Replacements in a minibinder against a Sulfuracidifex tepidarius protein

The target is the polymerase nucleotidyl transferase domain-containing protein of Sulfuracidifex tepidarius.

Target sequence: MSLKRQNNNLEEPISHMKNYQQGREKRSEERESEEVREYTSILCRGYSVILFGSRARNTNGPESDYDLLVIGKRCPPTPSSSAVDIHFVDLSSLERCVRDFDLVVIDAFYDGKLICDPLKVGGVRKLVMKRVEGLIRTENGWETV

Starting 92-residue minibinder: HRRIYPVSPRDFLRRYAKNRLERFFFGIYSREELREILRNILRNPFGLDPNEVMSILFEVFRELKSEFKNSPDYRIFRRRYKEFAEVLDELL

Computed backbone of the complex, before any changes:
């Protein structure tokens, strides 16, 4: 009986481990991305949804979460994927959140990607741009000059 | 010594949820114990806005995920998330 050996030196097993691990990460990320799209398509029936954070800025790694600002009249259903971070804002509170400098709302409208907008809240971005006028964006948020 | 600070109903519920859900994600609580914990939270004993109760749960989840993500316990966290999501949906 002969054992089939695919790798006969030390570096080949290490190289195959890196390739296998990268392949698993890519398949996992693709599955998570699909799950997020399915979840947002359900949300888009009644919620305005903004993707923000590293995934929106394209600064993410493969295991980065999907930060979603979800705006509506009641809490959204729970996502099936643990990769989704829900930030819920009641529609009636949205403009107050801008006035009070809610960092999630500010960041989401500043450089987030509007996935869908059945509630027609896209105009809030103009309020956000006015609200941050004269501030500097830093690693810790927004600062005065 | 430590000063005693007033604790708002929101802060109290958040601390309770964080404490109990942390133990669940560590694997200490069963699915049935999770159900009882979530039922107690969702009954909203402090009369908060129902949307606020749910926002607290989402906040607690994000915080716990952040704490577990950089530890060997993250695999356990992900496995138990399925139970958390299923039980929460059953109660809503």
């Amino acid at each position: 009986m002969s054992l089939k050996r695919q790798n006969n030196n030390l570096e080949e097993p290490i190289s195959h481990m890196k390739n296998y691990q990268q392949g698993r990460e890519k398949r996992s990320e693709e599955r998570e991305s699909e799950e997020v799209r399915e979840y947002t398509s359900i949300l888009c029936r009644g919620y305005s949804v903004i993707l923000f954070g590293s995934r929106a800025r394209n600064t993410n790694g493969p295991e980065s979460d999907y930060d979603l600002l979800v705006i509506g009249k009641r809490c959204p259903p729970t996502p099936s994927s643990s990769a989704v971070d829900i930030h819920f804002v009641d529609l009636s509170s949205l403009e107050r959140c801008v006035r009070d400098f809610d960092l999630v709302v500010i960041d989401a409208f500043y450089d987030g990607k509007l996935i869908c907008d059945p509630l027609k809240v896209g105009g809030v971005r103009k309020l956000v741009m006015k609200r941050v006028e004269g501030l500097i964006r830093t690693e810790n948020g927004w600062e005065t000059v | 010594h430590r000063r005693i600070y007033p604790v708002s109903p929101r802060d109290f519920l958040r601390r309770y949820a964080k404490n109990r859900l942390e133990r669940f994600f560590f694997g200490i609580y069963s699915r049935e114990e999770l159900r009882e914990i979530l039922r107690n939270i969702l009954r909203n004993p402090f009369g908060l806005d129902p949307n606020e109760v749910m926002s607290i749960l989402f906040e607690v989840f994000r915080e716990l995920k952040s704490e577990f993500k950089n530890s060997p316990d993250y695999r356990i966290f992900r496995r138990r998330y399925k139970e958390f999501a299923e039980v929460l949906d059953e109660l809503l």

All structures and effects described here come from computation, and none from experiment.

1. Q: What does R62L+D89Y do to the starting binder? A: Predicted binding is greatly reduced, and the baseline stands. Binder Arg62, in helix 3, lies against target Asp85 and His87 and hydrogen-bonds to the Ile86 backbone, a bond leucine's side chain cannot make. Binder Asp89, in helix 4, only grazes target Thr78. The variant cannot be placed reliably, so its contacts are unknown and either replacement could be responsible.

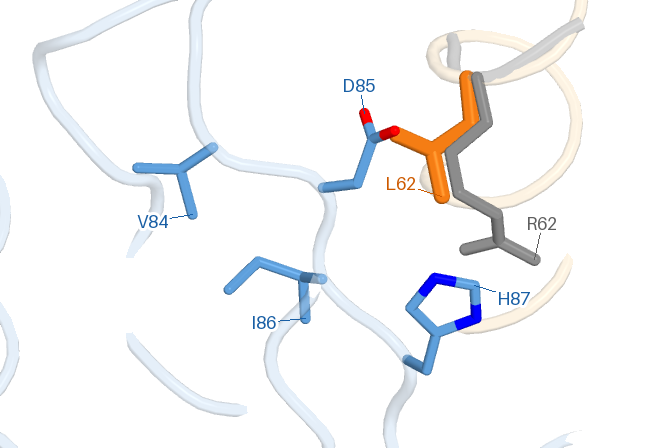
R62L is laid onto the earlier pose beside target Asp85, Ile86 and His87, with the old side chain gray, the new one orange and the target blue. The close-ups each come from a single predicted structure, whose polar contacts are dashed; the text goes by what most predictions agree on, which may be fewer bonds.

2. Q: How does F58W, in helix 3, compare? A: It is predicted to improve binding and becomes the baseline. Binder Phe58 rests on target Cys75, Pro76 and Ile86; tryptophan keeps Ile86 and shifts to Thr78 and Pro79. The larger ring probably covers this proline-rich loop better. An unfavorable approach between binder Asp49 and target Asp90, both negative, also disappears.

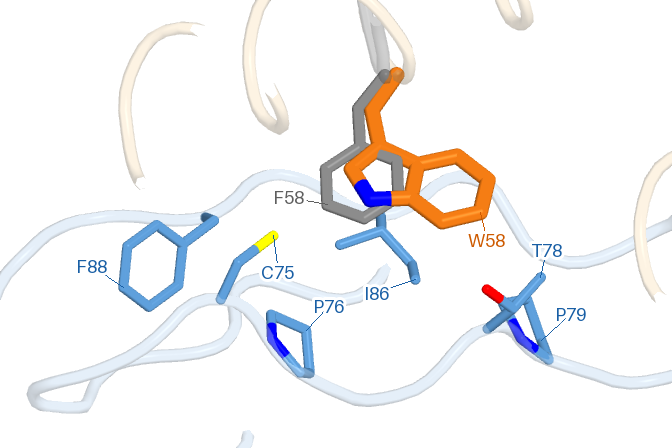
F58W is shown with target Cys75, Pro76, Thr78, Pro79 and Ile86.

3. Q: What follows from F61Y+A85M? A: Predicted affinity falls, so neither is kept. Binder Tyr61 trades phenylalanine's packing on target Ser82 for a hydrogen bond to its backbone. In helix 4, Met85 presses on target Thr78 and Ser80, where alanine only brushed the loop. Binder Leu88 and Asp89 both lose Thr78, suggesting that methionine crowds them out.

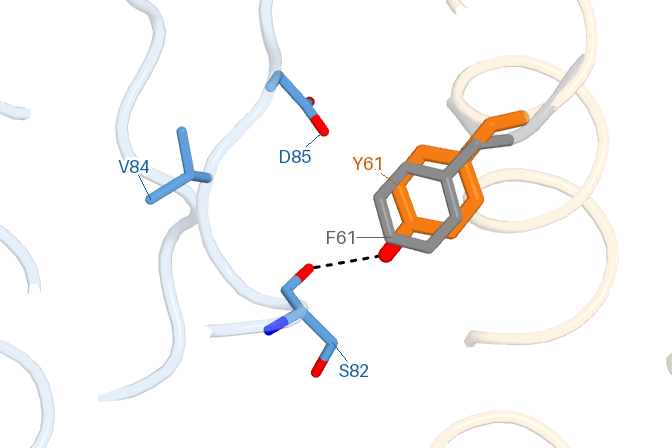
F61Y is shown with target Ser82, Val84 and Asp85.

4. Q: And M54I+R62L, both in helix 3? A: This variant is predicted to bind far worse, with no dependable pose, and is dropped. The baseline's Met54 sits against target Cys75, a fit that shorter, branched isoleucine may not reproduce. Leu62 again removes arginine's bond to the target Ile86 backbone. Its presence in step 1 as well makes it a suspect, though it is not tested alone.

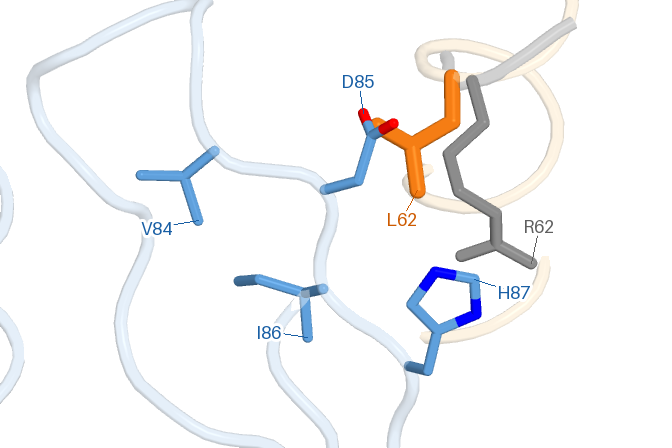
R62L is laid onto the earlier pose near target Asp85, Ile86 and His87.

5. Q: What happens with R35E+Y81I? A: Predicted affinity falls sharply, no pose is trustworthy, and the baseline holds. Binder Arg35, in helix 2, has no lasting target contact. Binder Tyr81, in helix 4, lies along target Ser80, Ser81 and Ser82 and hydrogen-bonds to the Pro79 backbone. Isoleucine has neither ring nor hydroxyl, making it the likelier cause, although the charge reversal may contribute.

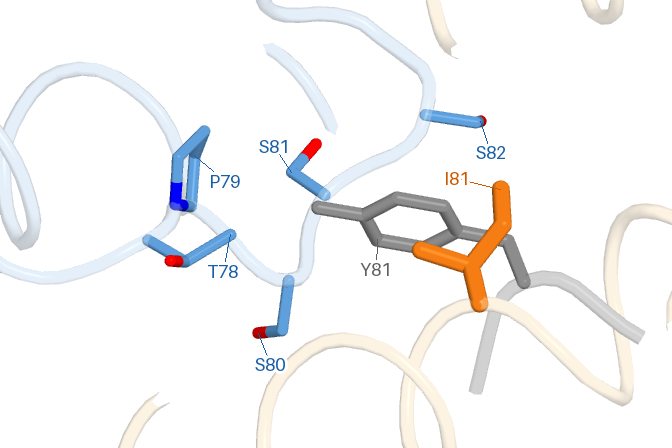
Y81I is shown with the target stretch from Thr78 to Ser82.

6. Q: How does Y81L+A85S fare? A: The pair is predicted to impair binding severely and is discarded, again without a reliable placement. Leucine, like isoleucine, cannot supply binder Tyr81's hydrogen bond or its flat face. Serine adds polarity where binder Ala85 skims target Thr78 and Pro79. Together with step 5, this suggests that aliphatic side chains suit position 81 poorly.

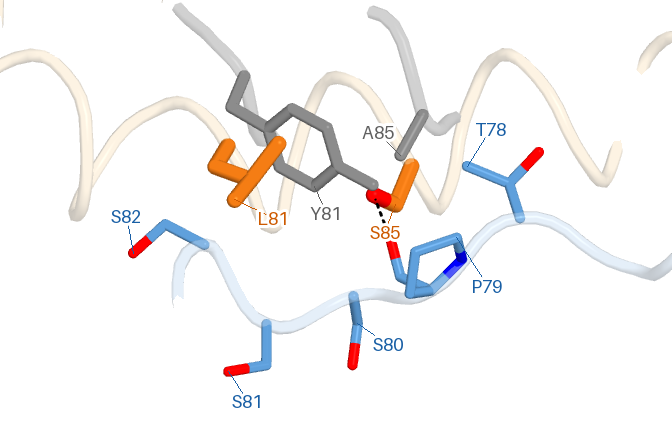
Y81L+A85S is shown with target Thr78, Pro79, Ser80, Ser81 and Ser82.

7. Q: What is the effect of R62K alone? A: Predicted binding is reduced, so arginine stays. Binder Lys62 still touches target Asp85 but loses His87 and the bond to the Ile86 backbone. Binder Asn51 also lets go of target Lys73 and Arg74. Since the charge is preserved, arginine's broad, hydrogen-bonding guanidinium group appears to be what this target strand favors.

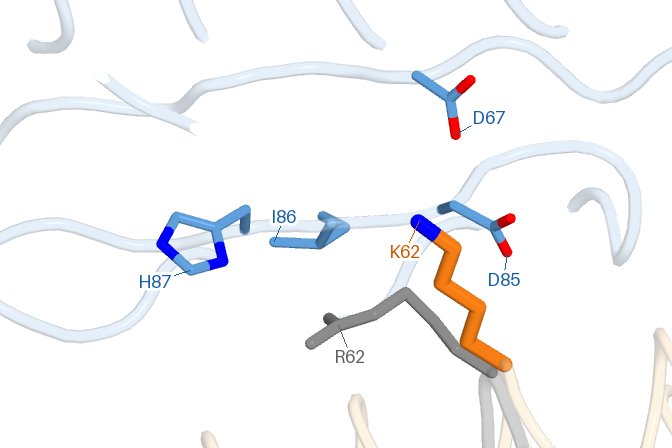
R62K is shown with target Asp67, Asp85, Ile86 and His87.

8. Q: Where does R78K+D89N, in helix 4, lead? A: Predicted affinity rises, and both replacements join the baseline. Binder Asp89 has a hydrogen bond to target Thr78 by this stage; neutral Asn89 both packs against that residue and bonds to its backbone. Asparagine's amide can donate such a bond, which may explain the gain. Binder Lys78, like arginine, grazes target Ser82, and adds only faint contact with Ser28, Glu32 and Glu63. Neither replacement is isolated.

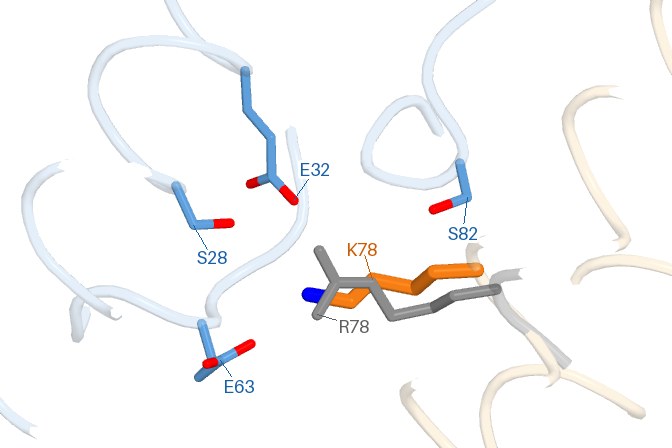
R78K is shown with target Ser28, Glu32, Glu63 and Ser82.

9. Q: What comes of M54E+N89K? A: Predicted binding is much reduced, the pose is uncertain, and neither is retained. Glutamate puts a charge where binder Met54 offers a nonpolar surface to target Cys75. Long, charged lysine replaces the compact Asn89 amide at target Thr78. Either mismatch could account for the loss.

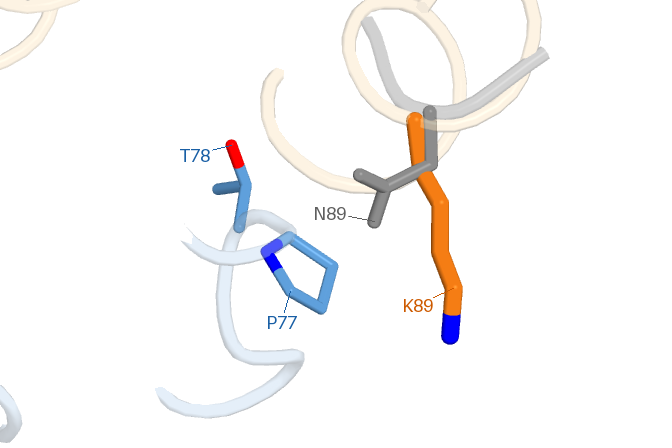
N89K is laid onto the earlier pose beside target Pro77 and Thr78.

10. Q: What does R62P do? A: It is predicted to impair binding greatly, and the baseline is unchanged. Binder Pro62 touches target Asp85 but, like lysine, loses His87 and the Ile86 backbone bond. Proline also tends to distort helices, which may explain the larger penalty. A new contact between binder Trp58 and target Phe88 does not compensate.

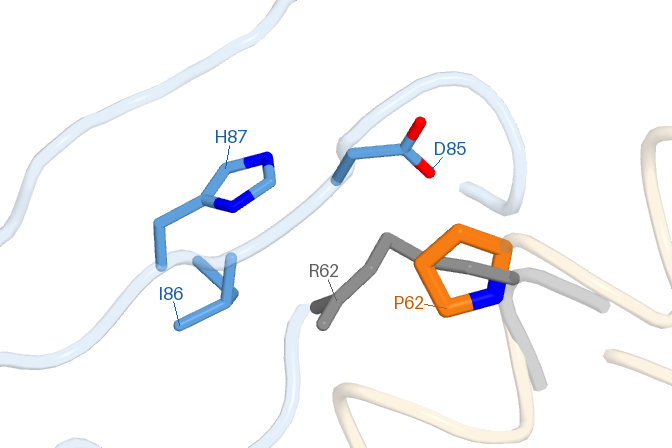
R62P is shown with target Asp85, Ile86 and His87.

11. Q: What if W58F+N89D restores two starting residues? A: The variant is predicted to bind worse and is set aside. Binder Asp89 makes no steady contact, giving up asparagine's hold on target Thr78, and binder Tyr81 stops packing on target Pro79. Binder Phe58 matches tryptophan's current contacts with target Cys75, Pro76 and Ile86 and adds Thr78, so the contacts point more toward position 89.

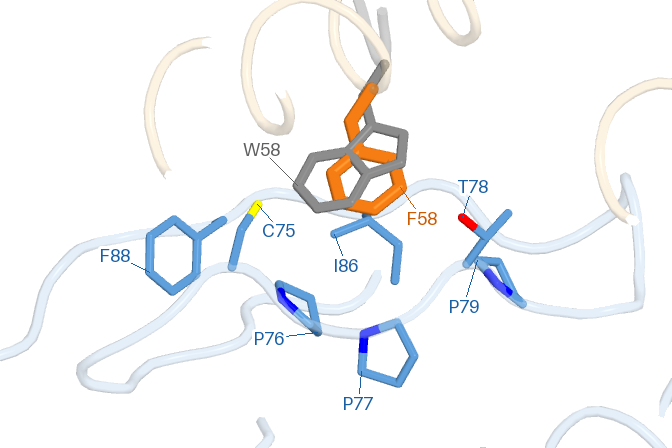
W58F is shown with target Cys75, Pro76, Thr78 and Ile86.

12. Q: How does Y81F+N89T turn out? A: Predicted affinity drops steeply, so the baseline remains. Binder Phe81 keeps target Ser81 and Ser82 but loses Ser80 and Pro79, including the backbone hydrogen bond. Binder Thr89 only skims target Thr78. Both bonds to this part of the loop backbone vanish together, so tyrosine's hydroxyl looks important, but its share is unclear.

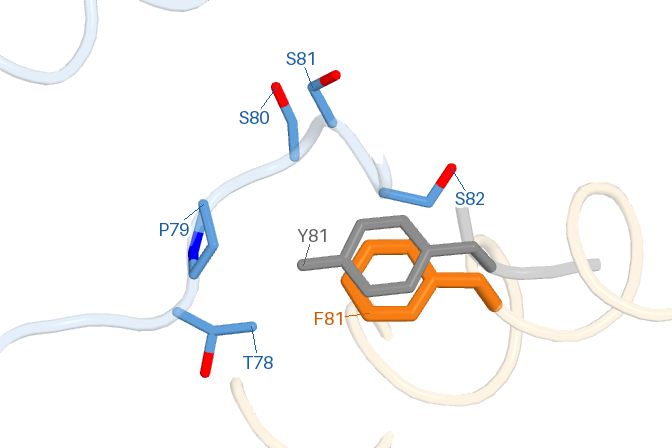
Y81F is shown with target Pro79, Ser80, Ser81 and Ser82.

13. Q: What about R15F+K69R? A: Predicted binding is improved, making this the baseline. At the end of helix 3, binder Arg69 keeps lysine's salt bridge with target Asp65 and its hydrogen bond to the Glu63 backbone; either cation suits this acidic loop. Binder position 15, in helix 1, has no steady contact before or after. The contacts do not explain the gain.

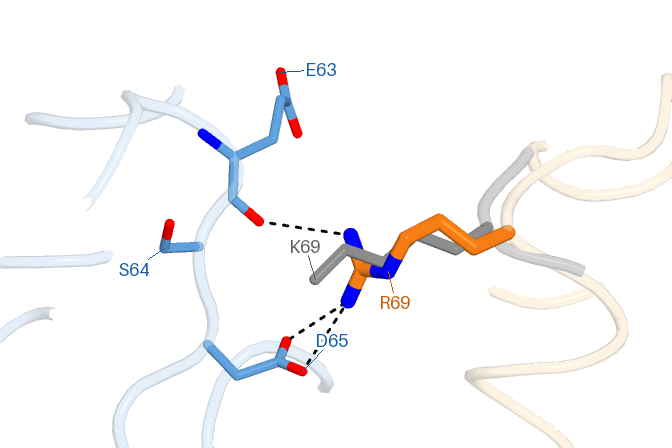
K69R is shown with target Glu63, Ser64 and Asp65.

14. Q: What results from N51W+K78S? A: This design is predicted to bind much worse and is not carried forward. Binder Asn51, in helix 3, hydrogen-bonds to target Asp90 and the Cys75 backbone. Tryptophan spreads over target Lys73, Arg74, Cys75 and Phe88 but makes neither bond. Binder Ser78 grazes target Ser82 just as lysine does, so the lost bonds are the more plausible cause.

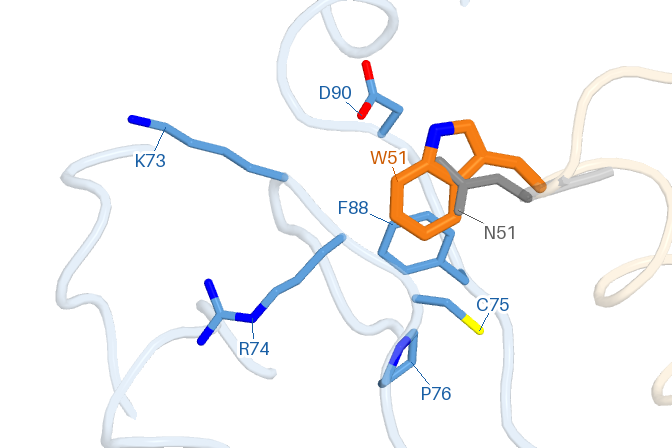
N51W is shown with target Lys73, Arg74, Cys75, Phe88 and Asp90.

15. Q: How does R14F+R80A perform? A: The pair is predicted to improve binding and enters the baseline. Neither binder position, in helices 1 and 4 respectively, steadily touches the target before or after. Elsewhere, binder Trp58 gains a hydrogen bond to target Thr78, while binder Asn51 and Asn89 settle against target Arg74 and Pro77, respectively. The effect seems indirect, perhaps a small shift in the helices.

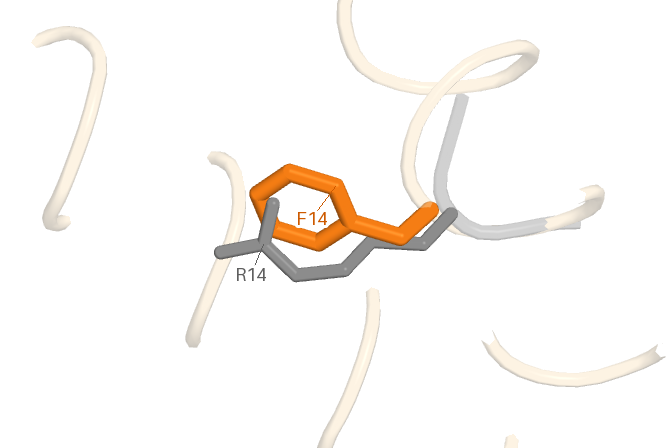
R14F is shown with no target residue close enough to draw.

16. Q: What does P45A+W58Q bring? A: Predicted affinity falls, and both are rejected. Binder Gln58 retains only target Ile86, losing tryptophan's packing on Cys75, Pro76 and Thr78 and its hydrogen bond. Binder loop position 45 has no steady contact either way. A slimmer, polar side chain at 58 probably leaves the target loop poorly covered.

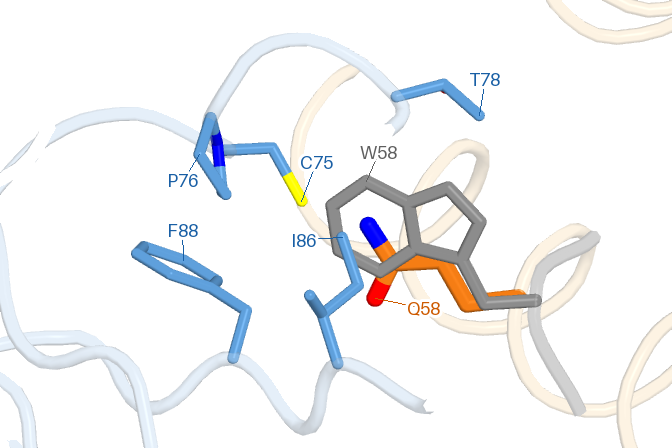
W58Q is shown with target Cys75, Pro76, Thr78 and Ile86.

The best design comes from step 15. It carries R14F+R15F+F58W+K69R+R78K+R80A+D89N and is predicted to bind far better than the start, with a confidently modelled interface.

Final sequence: HRRIYPVSPRDFLFFYAKNRLERFFFGIYSREELREILRNILRNPFGLDPNEVMSILWEVFRELKSEFRNSPDYRIFKRAYKEFAEVLNELL

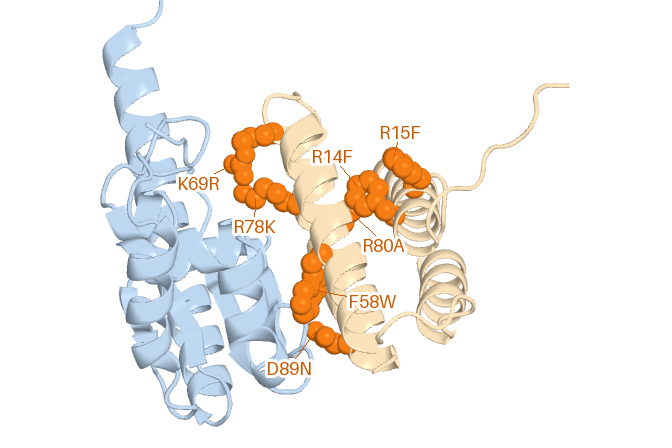
The final complex has the target in pale blue, the binder in pale orange and the side chains that differ from the start as orange spheres.

The predictions favor a binder whose helices 3 and 4 pair close packing with hydrogen bonds to the target's backbone. The best-supported choices, each tested alone, are tryptophan at binder position 58, covering target Cys75, Pro76, Thr78 and Ile86, and arginine at 62, along the Asp85 to His87 strand.

Evidence from paired replacements favors binder Tyr81 against target Pro79 to Ser82, Asn51 at target Lys73 to Cys75, and Asn89 at target Thr78. Nonpolar binder Met54, Phe61 and Leu88 pack on target Cys75, Ser82 and Thr78, respectively. Positive side chains at binder positions 65 and 69 meet target Asp65, with Lys65 also reaching Asp85.

The models disfavor lysine or proline at binder position 62. Less certainly, they disfavor leucine there, glutamine at 58, isoleucine or glutamate at 54, loss of tyrosine at 81, charge at 89, and extra bulk at 51 or 85.